Scientist: How does a small protein grip an exposed strand, with backbone groups to satisfy and a mix of oily and charged side chains around it? That is the problem on 6-carboxy-5,6,7,8-tetrahydropterin synthase from Calditrichota.

The target sequence is: MKKVQVALSKVFSFSAAHRLHVPEKDQAFNQQIYDKCNNLNGHGHDYYLEISIKGPVNTKTGMIIPLTDFDQAVEKVIAPLDHRHLDHEIDYFKNHRSTGEEIVKYLWQELEKYLGKKLFRLKLWETNNNYFELERID

The starting minibinder, our initial template, is: MIEEIIVENGNLRLRMVIDELPRSHYPSFSDPKGRPLRIKIRGKTYVAKSAEIFISKDGELKIKLQ

Predicted structure:
Amino acid sequence: MKKVQVALSKVFSFSAAHRLHVPEKDQAFNQQIYDKCNNLNGHGHDYYLEISIKGPVNTKTGMIIPLTDFDQAVEKVIAPLDHRHLDHEIDYFKNHRSTGEEIVKYLWQELEKYLGKKLFRLKLWETNNNYFELERID
Amino acid sequence: MIEEIIVENGNLRLRMVIDELPRSHYPSFSDPKGRPLRIKIRGKTYVAKSAEIFISKDGELKIKLQ
Repeated sequence: MKKVQVALSKVFSFSAAHRLHVPEKDQAFNQQIYDKCNNLNGHGHDYYLEISIKGPVNTKTGMIIPLTDFDQAVEKVIAPLDHRHLDHEIDYFKNHRSTGEEIVKYLWQELEKYLGKKLFRLKLWETNNNYFELERID
Repeated sequence: MIEEIIVENGNLRLRMVIDELPRSHYPSFSDPKGRPLRIKIRGKTYVAKSAEIFISKDGELKIKLQ
């Protein structure tokens, strides 16, 4: 009998602010333009995050992992970002740009600590039309 | 205009879908282990250790590879 593989996807949200990033040679331009912007007007997003896990179902629980473990893992990862300025308050973004592609990579690294190889896909919307999807392909 | 960029890094695939690359958004990709990336944009595939994607002063999408 073949192993049954199941996927579970849940959507979460958080709000965070970040700086706009330009090449280093344009730092004077970046400083002048974006320091004049109000943080409320140009530097924050409501992010939607779809987290997908995949694996065999535990026959005792009927679940890939216990739902409380899943929810707790997600909360531990996203709660520190919520209503925060990423570049100022999150150590990862002191050495990485706070762009959508880096945010989804950060989330993968942190979520993988709890979810392991069951973590299959993250999809992060920065706006309705802009998203960043990171997926395991092996 | 919708831009789709696909970057594969080891066992992971990143797909970006952006309805317009703003001049202030400057996506950058590299592998922390130094492995080559496969990058697909506008039907072309590139192999590089890193890539930066930007809009030139004449409005064209440019890719800087290393």

Colleague: All structures and binding effects here are computed, with nothing measured in an assay. The binder's second strand pairs with the target strand around Y131 to E135, while its third lies near target R97 and E101.

Scientist: Binder S24 only grazes target L20, H21 and V22. Is S24D favourable?

Colleague: It looks neutral in the prediction. Aspartate rests against target L20 but finds no charged partner, so we keep serine.

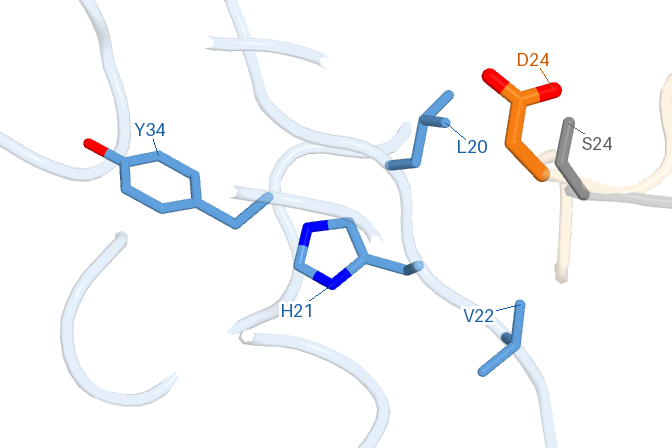
S24D near target L20, H21, V22 and Y34, with the old side chain gray, the new one orange and target residues blue. Throughout, dashed lines are the polar contacts of just the one model drawn; some don't hold up in repeat predictions, and the text doesn't count them.

Scientist: Binder L12 sits against target W108 and L134, and M16 against target F132. Which way does affinity move with L12W/M16K?

Colleague: Sharply downward, as modelled. No reliable bound arrangement emerges. Extra bulk or a charge on this oily surface could each be responsible.

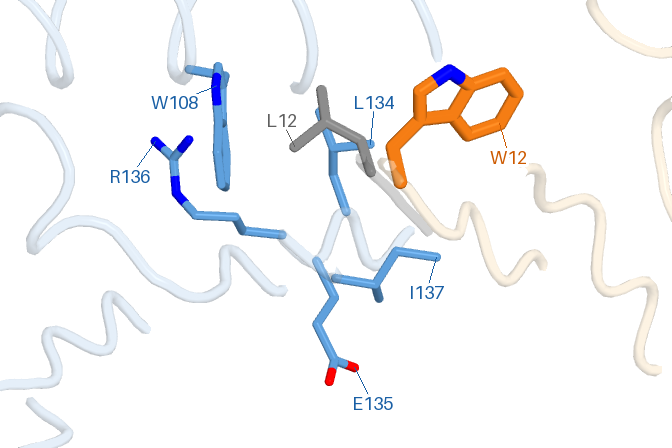
L12W beside target W108 and L134 to I137.

Scientist: What does M16K/D19W do? Besides M16, it replaces the binder aspartate that hydrogen-bonds to target N129 and N130.

Colleague: Predicted affinity falls steeply, again without a trustworthy structure. The shared lysine is a suspect, though neither mutant isolates it.

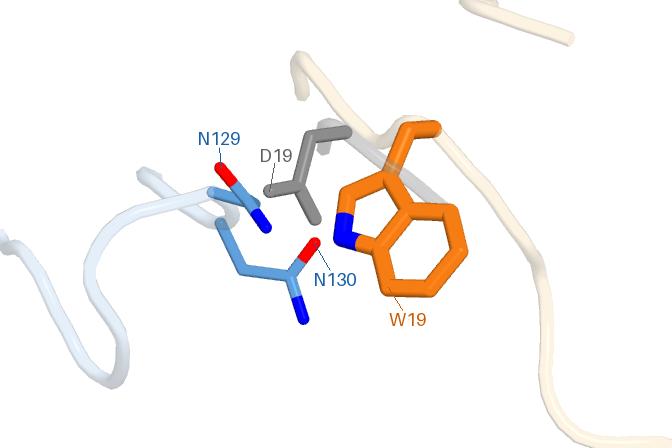
D19W beside target N129 and N130.

Scientist: Binder P27 hardly reaches target E101. Is P27Y better, worse or a tie?

Colleague: Better, by prediction, and it becomes the template. Tyrosine lies against E101, while binder M16, S24 and Y26 gain contacts with target E101, I33 and F29, respectively. Replacing a strand proline may help this whole region settle.

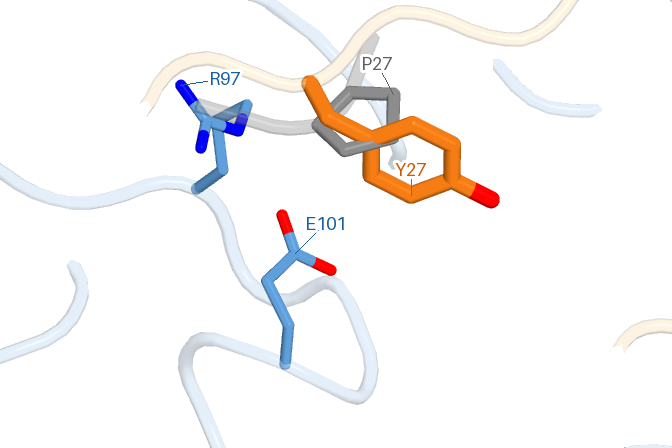
P27Y beside target R97 and E101.

Scientist: Will D19P/V47E bind worse? Binder D19 touches target N129 and bonds through its backbone to N130; V47 has no lasting target contact.

Colleague: No, about equally in the model. Proline touches both asparagines without that hydrogen bond, and the glutamate finds no steady partner. The template stays.

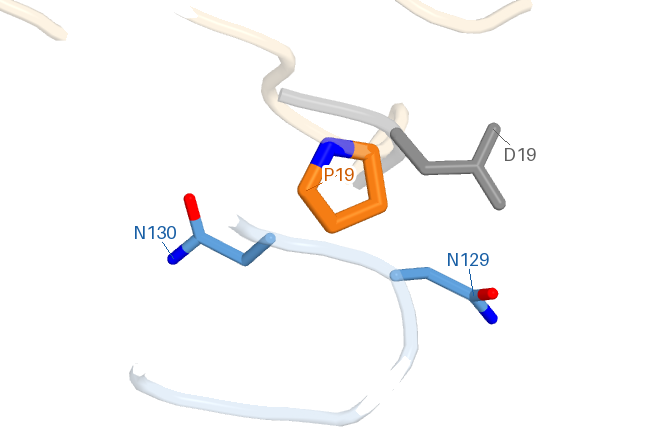
D19P, from D19P/V47E, beside target N129 and N130.

Scientist: True or false: D19P alone, replacing those same contacts, changes binding very little.

Colleague: True, as computed, so we keep aspartate. Proline touches only target N130, suggesting that this loop's hydrogen bond is dispensable.

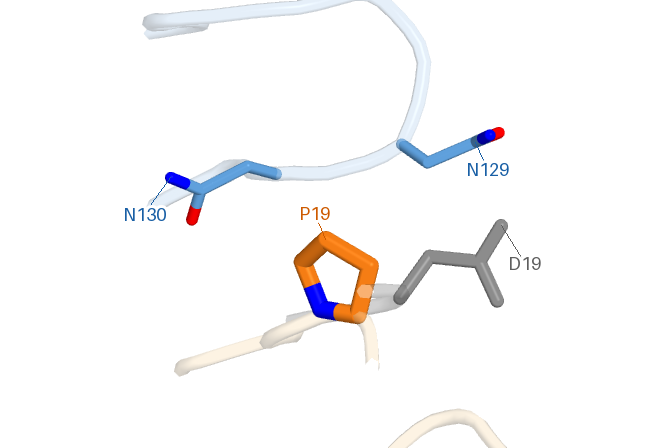
D19P alone beside target N129 and N130.

Scientist: Is E8V/D19N favourable? It changes that aspartate again, along with binder E8, which leans on target I137.

Colleague: The predicted effect is neutral, and neither is kept. Valine scarcely reaches I137, and asparagine retains the backbone bond to target N130. Neither original charge seems essential.

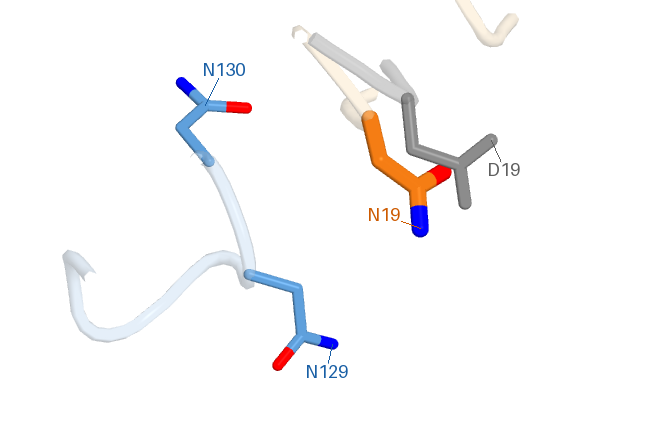
D19N beside target N129 and N130.

Scientist: Binder N11 pairs with the backbone of target I137 and touches D138; M16 now contacts target E101 and F132. Where does N11H/M16R take affinity?

Colleague: Far downward in the model. Histidine keeps the pairing and hydrogen-bonds to D138. Arginine still touches F132 but forms a salt bridge with target E126, and the binder shifts. The charge may pull it out of place, though histidine could contribute.

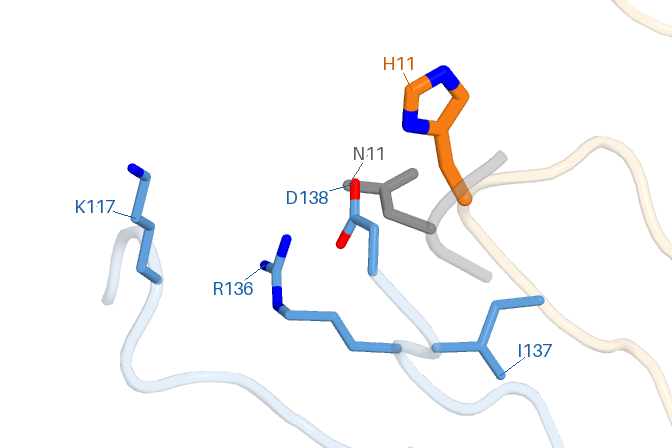
N11H near target K117, R136, I137 and D138.

Scientist: Evaluate M16Q/E20P, which replaces that methionine and a binder glutamate just brushing target N130.

Colleague: Expected affinity decreases. Glutamine keeps F132 but loses E101, and proline makes no stable contact. Binder Y27 also leaves target E101. Position 16 may prefer a nonpolar side chain, but proline's share is unknown.

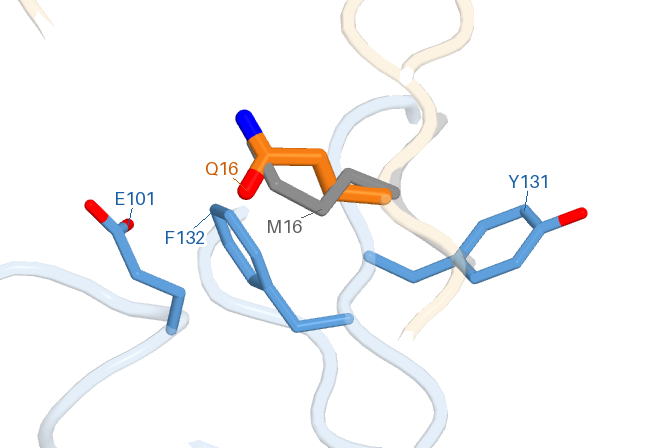
M16Q beside target E101, Y131 and F132.

Scientist: Binder G10 skims target I137, and F54 skims target I33. How would you tag G10E/F54I?

Colleague: Better, computationally, so both enter the template. Glutamate only brushes target I137 and D138, while isoleucine nestles against target F29 and I33. That hydrophobic fit is a plausible cause, but the mutations aren't separated.

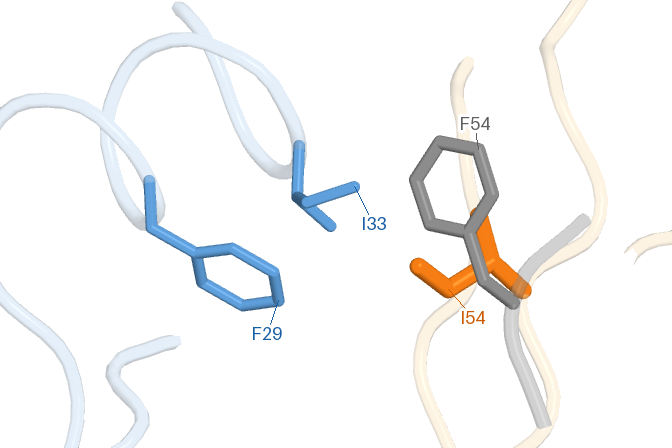
F54I beside target F29 and I33.

Scientist: Binder L14 rests on target L134. Will L14N bind worse?

Colleague: Yes, it is predicted to. Asparagine still touches L134, but a polar amide is probably a poor match for that greasy neighbour.

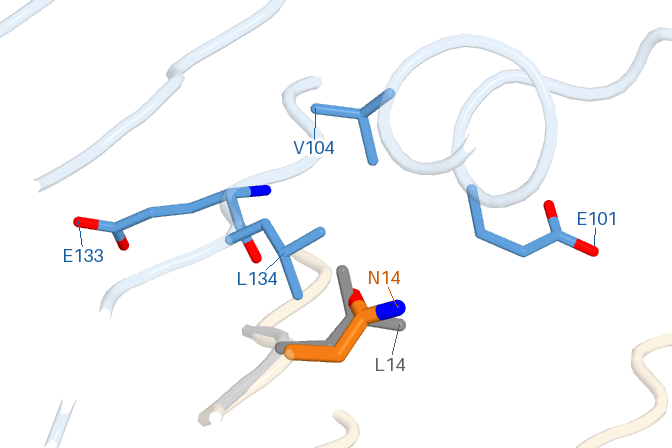
L14N near target E101, V104, E133 and L134.

Scientist: In this template, binder I18 only grazes target N129 and N130, and R23 grazes target L20, Y34 and C37. True or false: I18F/R23K changes little.

Colleague: False; predicted binding improves, and both are carried forward. Phenylalanine meets target N130 and F132, while lysine has no persistent contact. Binder S28 gains a hydrogen bond to target R97, although I54 loses its contacts with target F29 and I33. The aromatic packing may explain the gain, but it isn't isolated.

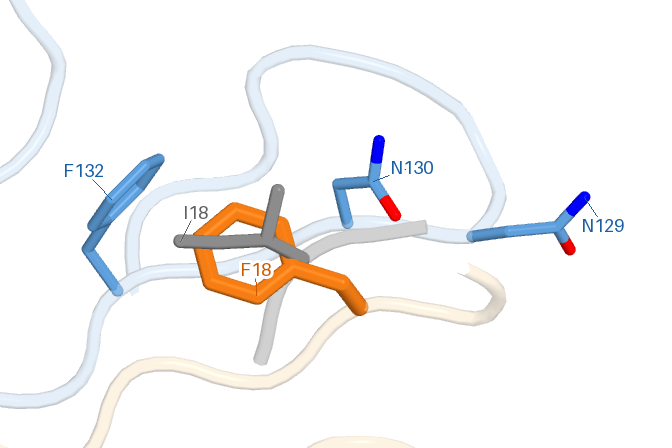
I18F beside target N129, N130 and F132.

Scientist: Binder L12 now contacts target W108, L134 and R136, and the binder's own F29 touches target E101. Is L12A/F29Y favourable?

Colleague: Strongly unfavourable, the model says. Alanine loses W108 and hardly reaches L134, while tyrosine lies against target K105. Stripping cover from that hydrophobic patch is a likely cost, possibly compounded by the tyrosine.

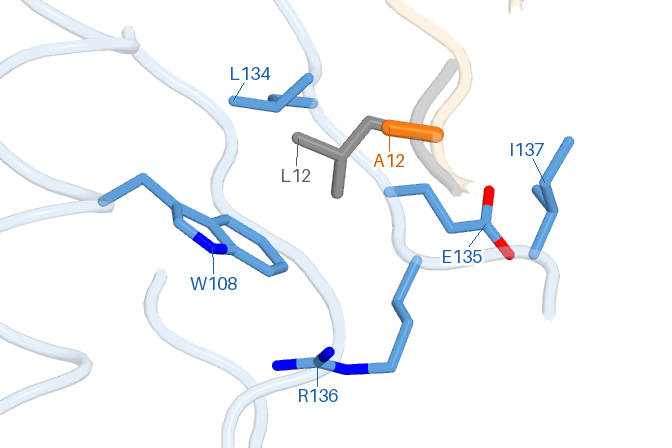
L12A beside target W108 and L134 to I137.

Scientist: Which way does affinity go with L12I/R15Y? Along with that leucine, it replaces binder R15, which makes a backbone bond and a salt bridge with target E133.

Colleague: Steeply downward, by prediction. Isoleucine keeps target W108 and L134 but loses R136. Tyrosine preserves the backbone bond and lies across target E133 and E135, without the salt bridge. Either altered shape or lost charge could matter.

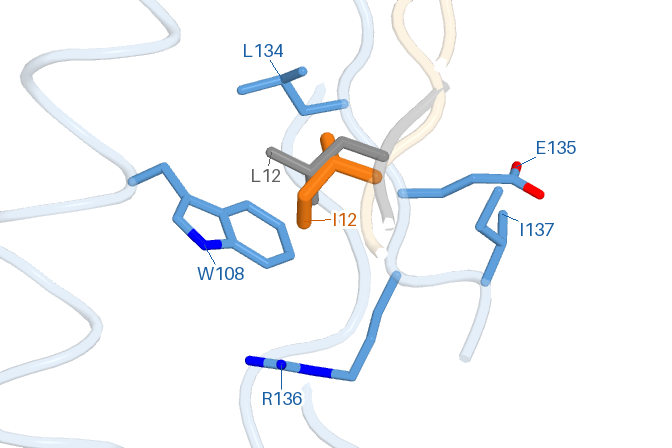
L12I beside target W108 and L134 to I137.

Scientist: Binder Y26 lies against target V22, F29 and R97. What is the effect of Y26K?

Colleague: Modelled affinity decreases. Lysine gives up that packing and puts a positive charge near R97, probably causing repulsion. Binder S28 loses its bonds to R97, and binder E52 its salt bridge with target K25.

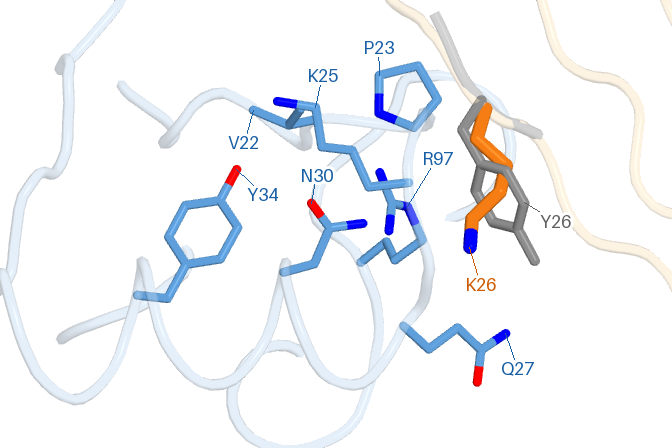
Y26K among target residues including V22, Y34 and R97.

Scientist: Binder E10 brushes target I137 and D138, and L14 now rests on target E101. Better, worse or tie for E10A/L14M?

Colleague: A predicted tie, leaving the template unchanged. Alanine brushes the same residues, and methionine reaches target E101, V104, K105 and L134. Another hydrophobic side chain seems acceptable, though its wider reach brings no evident gain.

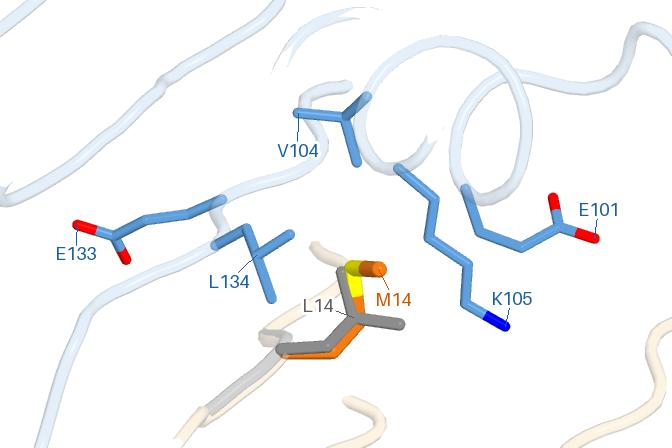
L14M near target E101, V104, K105, E133 and L134.

Scientist: Will L14E/D19E bind worse? It replaces that leucine and the binder aspartate bonded to target N129 and N130.

Colleague: Yes, worse in the prediction. Binder E14 forms a salt bridge with target K105 and touches L134, while E19 keeps the aspartate's bonds. Given L14N, I suspect that polarity at 14 costs more than the bridge repays.

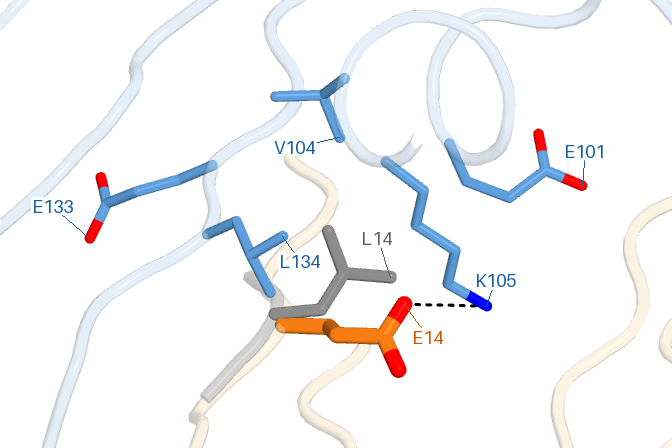
L14E near target E101, V104, K105, E133 and L134.

Scientist: So which design is best overall?

Colleague: The one carrying G10E/I18F/R23K/P27Y/F54I. It is predicted to bind far better than the start, with a confidently modelled interface.

Its sequence is: MIEEIIVENENLRLRMVFDELPKSHYYSFSDPKGRPLRIKIRGKTYVAKSAEIIISKDGELKIKLQ

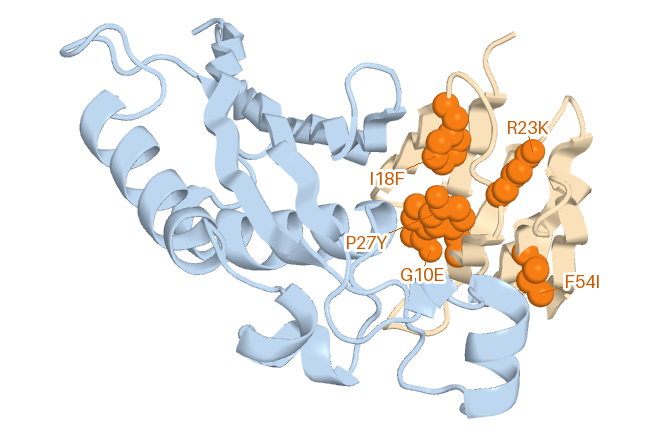
The final complex, with the target pale blue, the binder pale orange and side chains that differ from the start as orange spheres.

Scientist: What does this target want from a binder?

Colleague: The predictions favor backbone pairing from binder 11, 13, 15 and 17 to target I137, E135, E133 and Y131, supported by hydrophobic side chains. That means leucine at 12 against target W108 and L134, leucine or methionine at 14, and methionine at 16 with phenylalanine at 18 against target F132. They also favor tyrosines at 26 and 27, near target R97 and E101, and arginine at 15 opposite target E133. The evidence for 12, 15, 16 and 18 comes only from paired mutations.

Binder positions 10, 19 and 24 look more forgiving. The predictions argue against positive charge beside target R97, and against polar or charged residues at binder 14 and probably 16, even when they offer a salt bridge.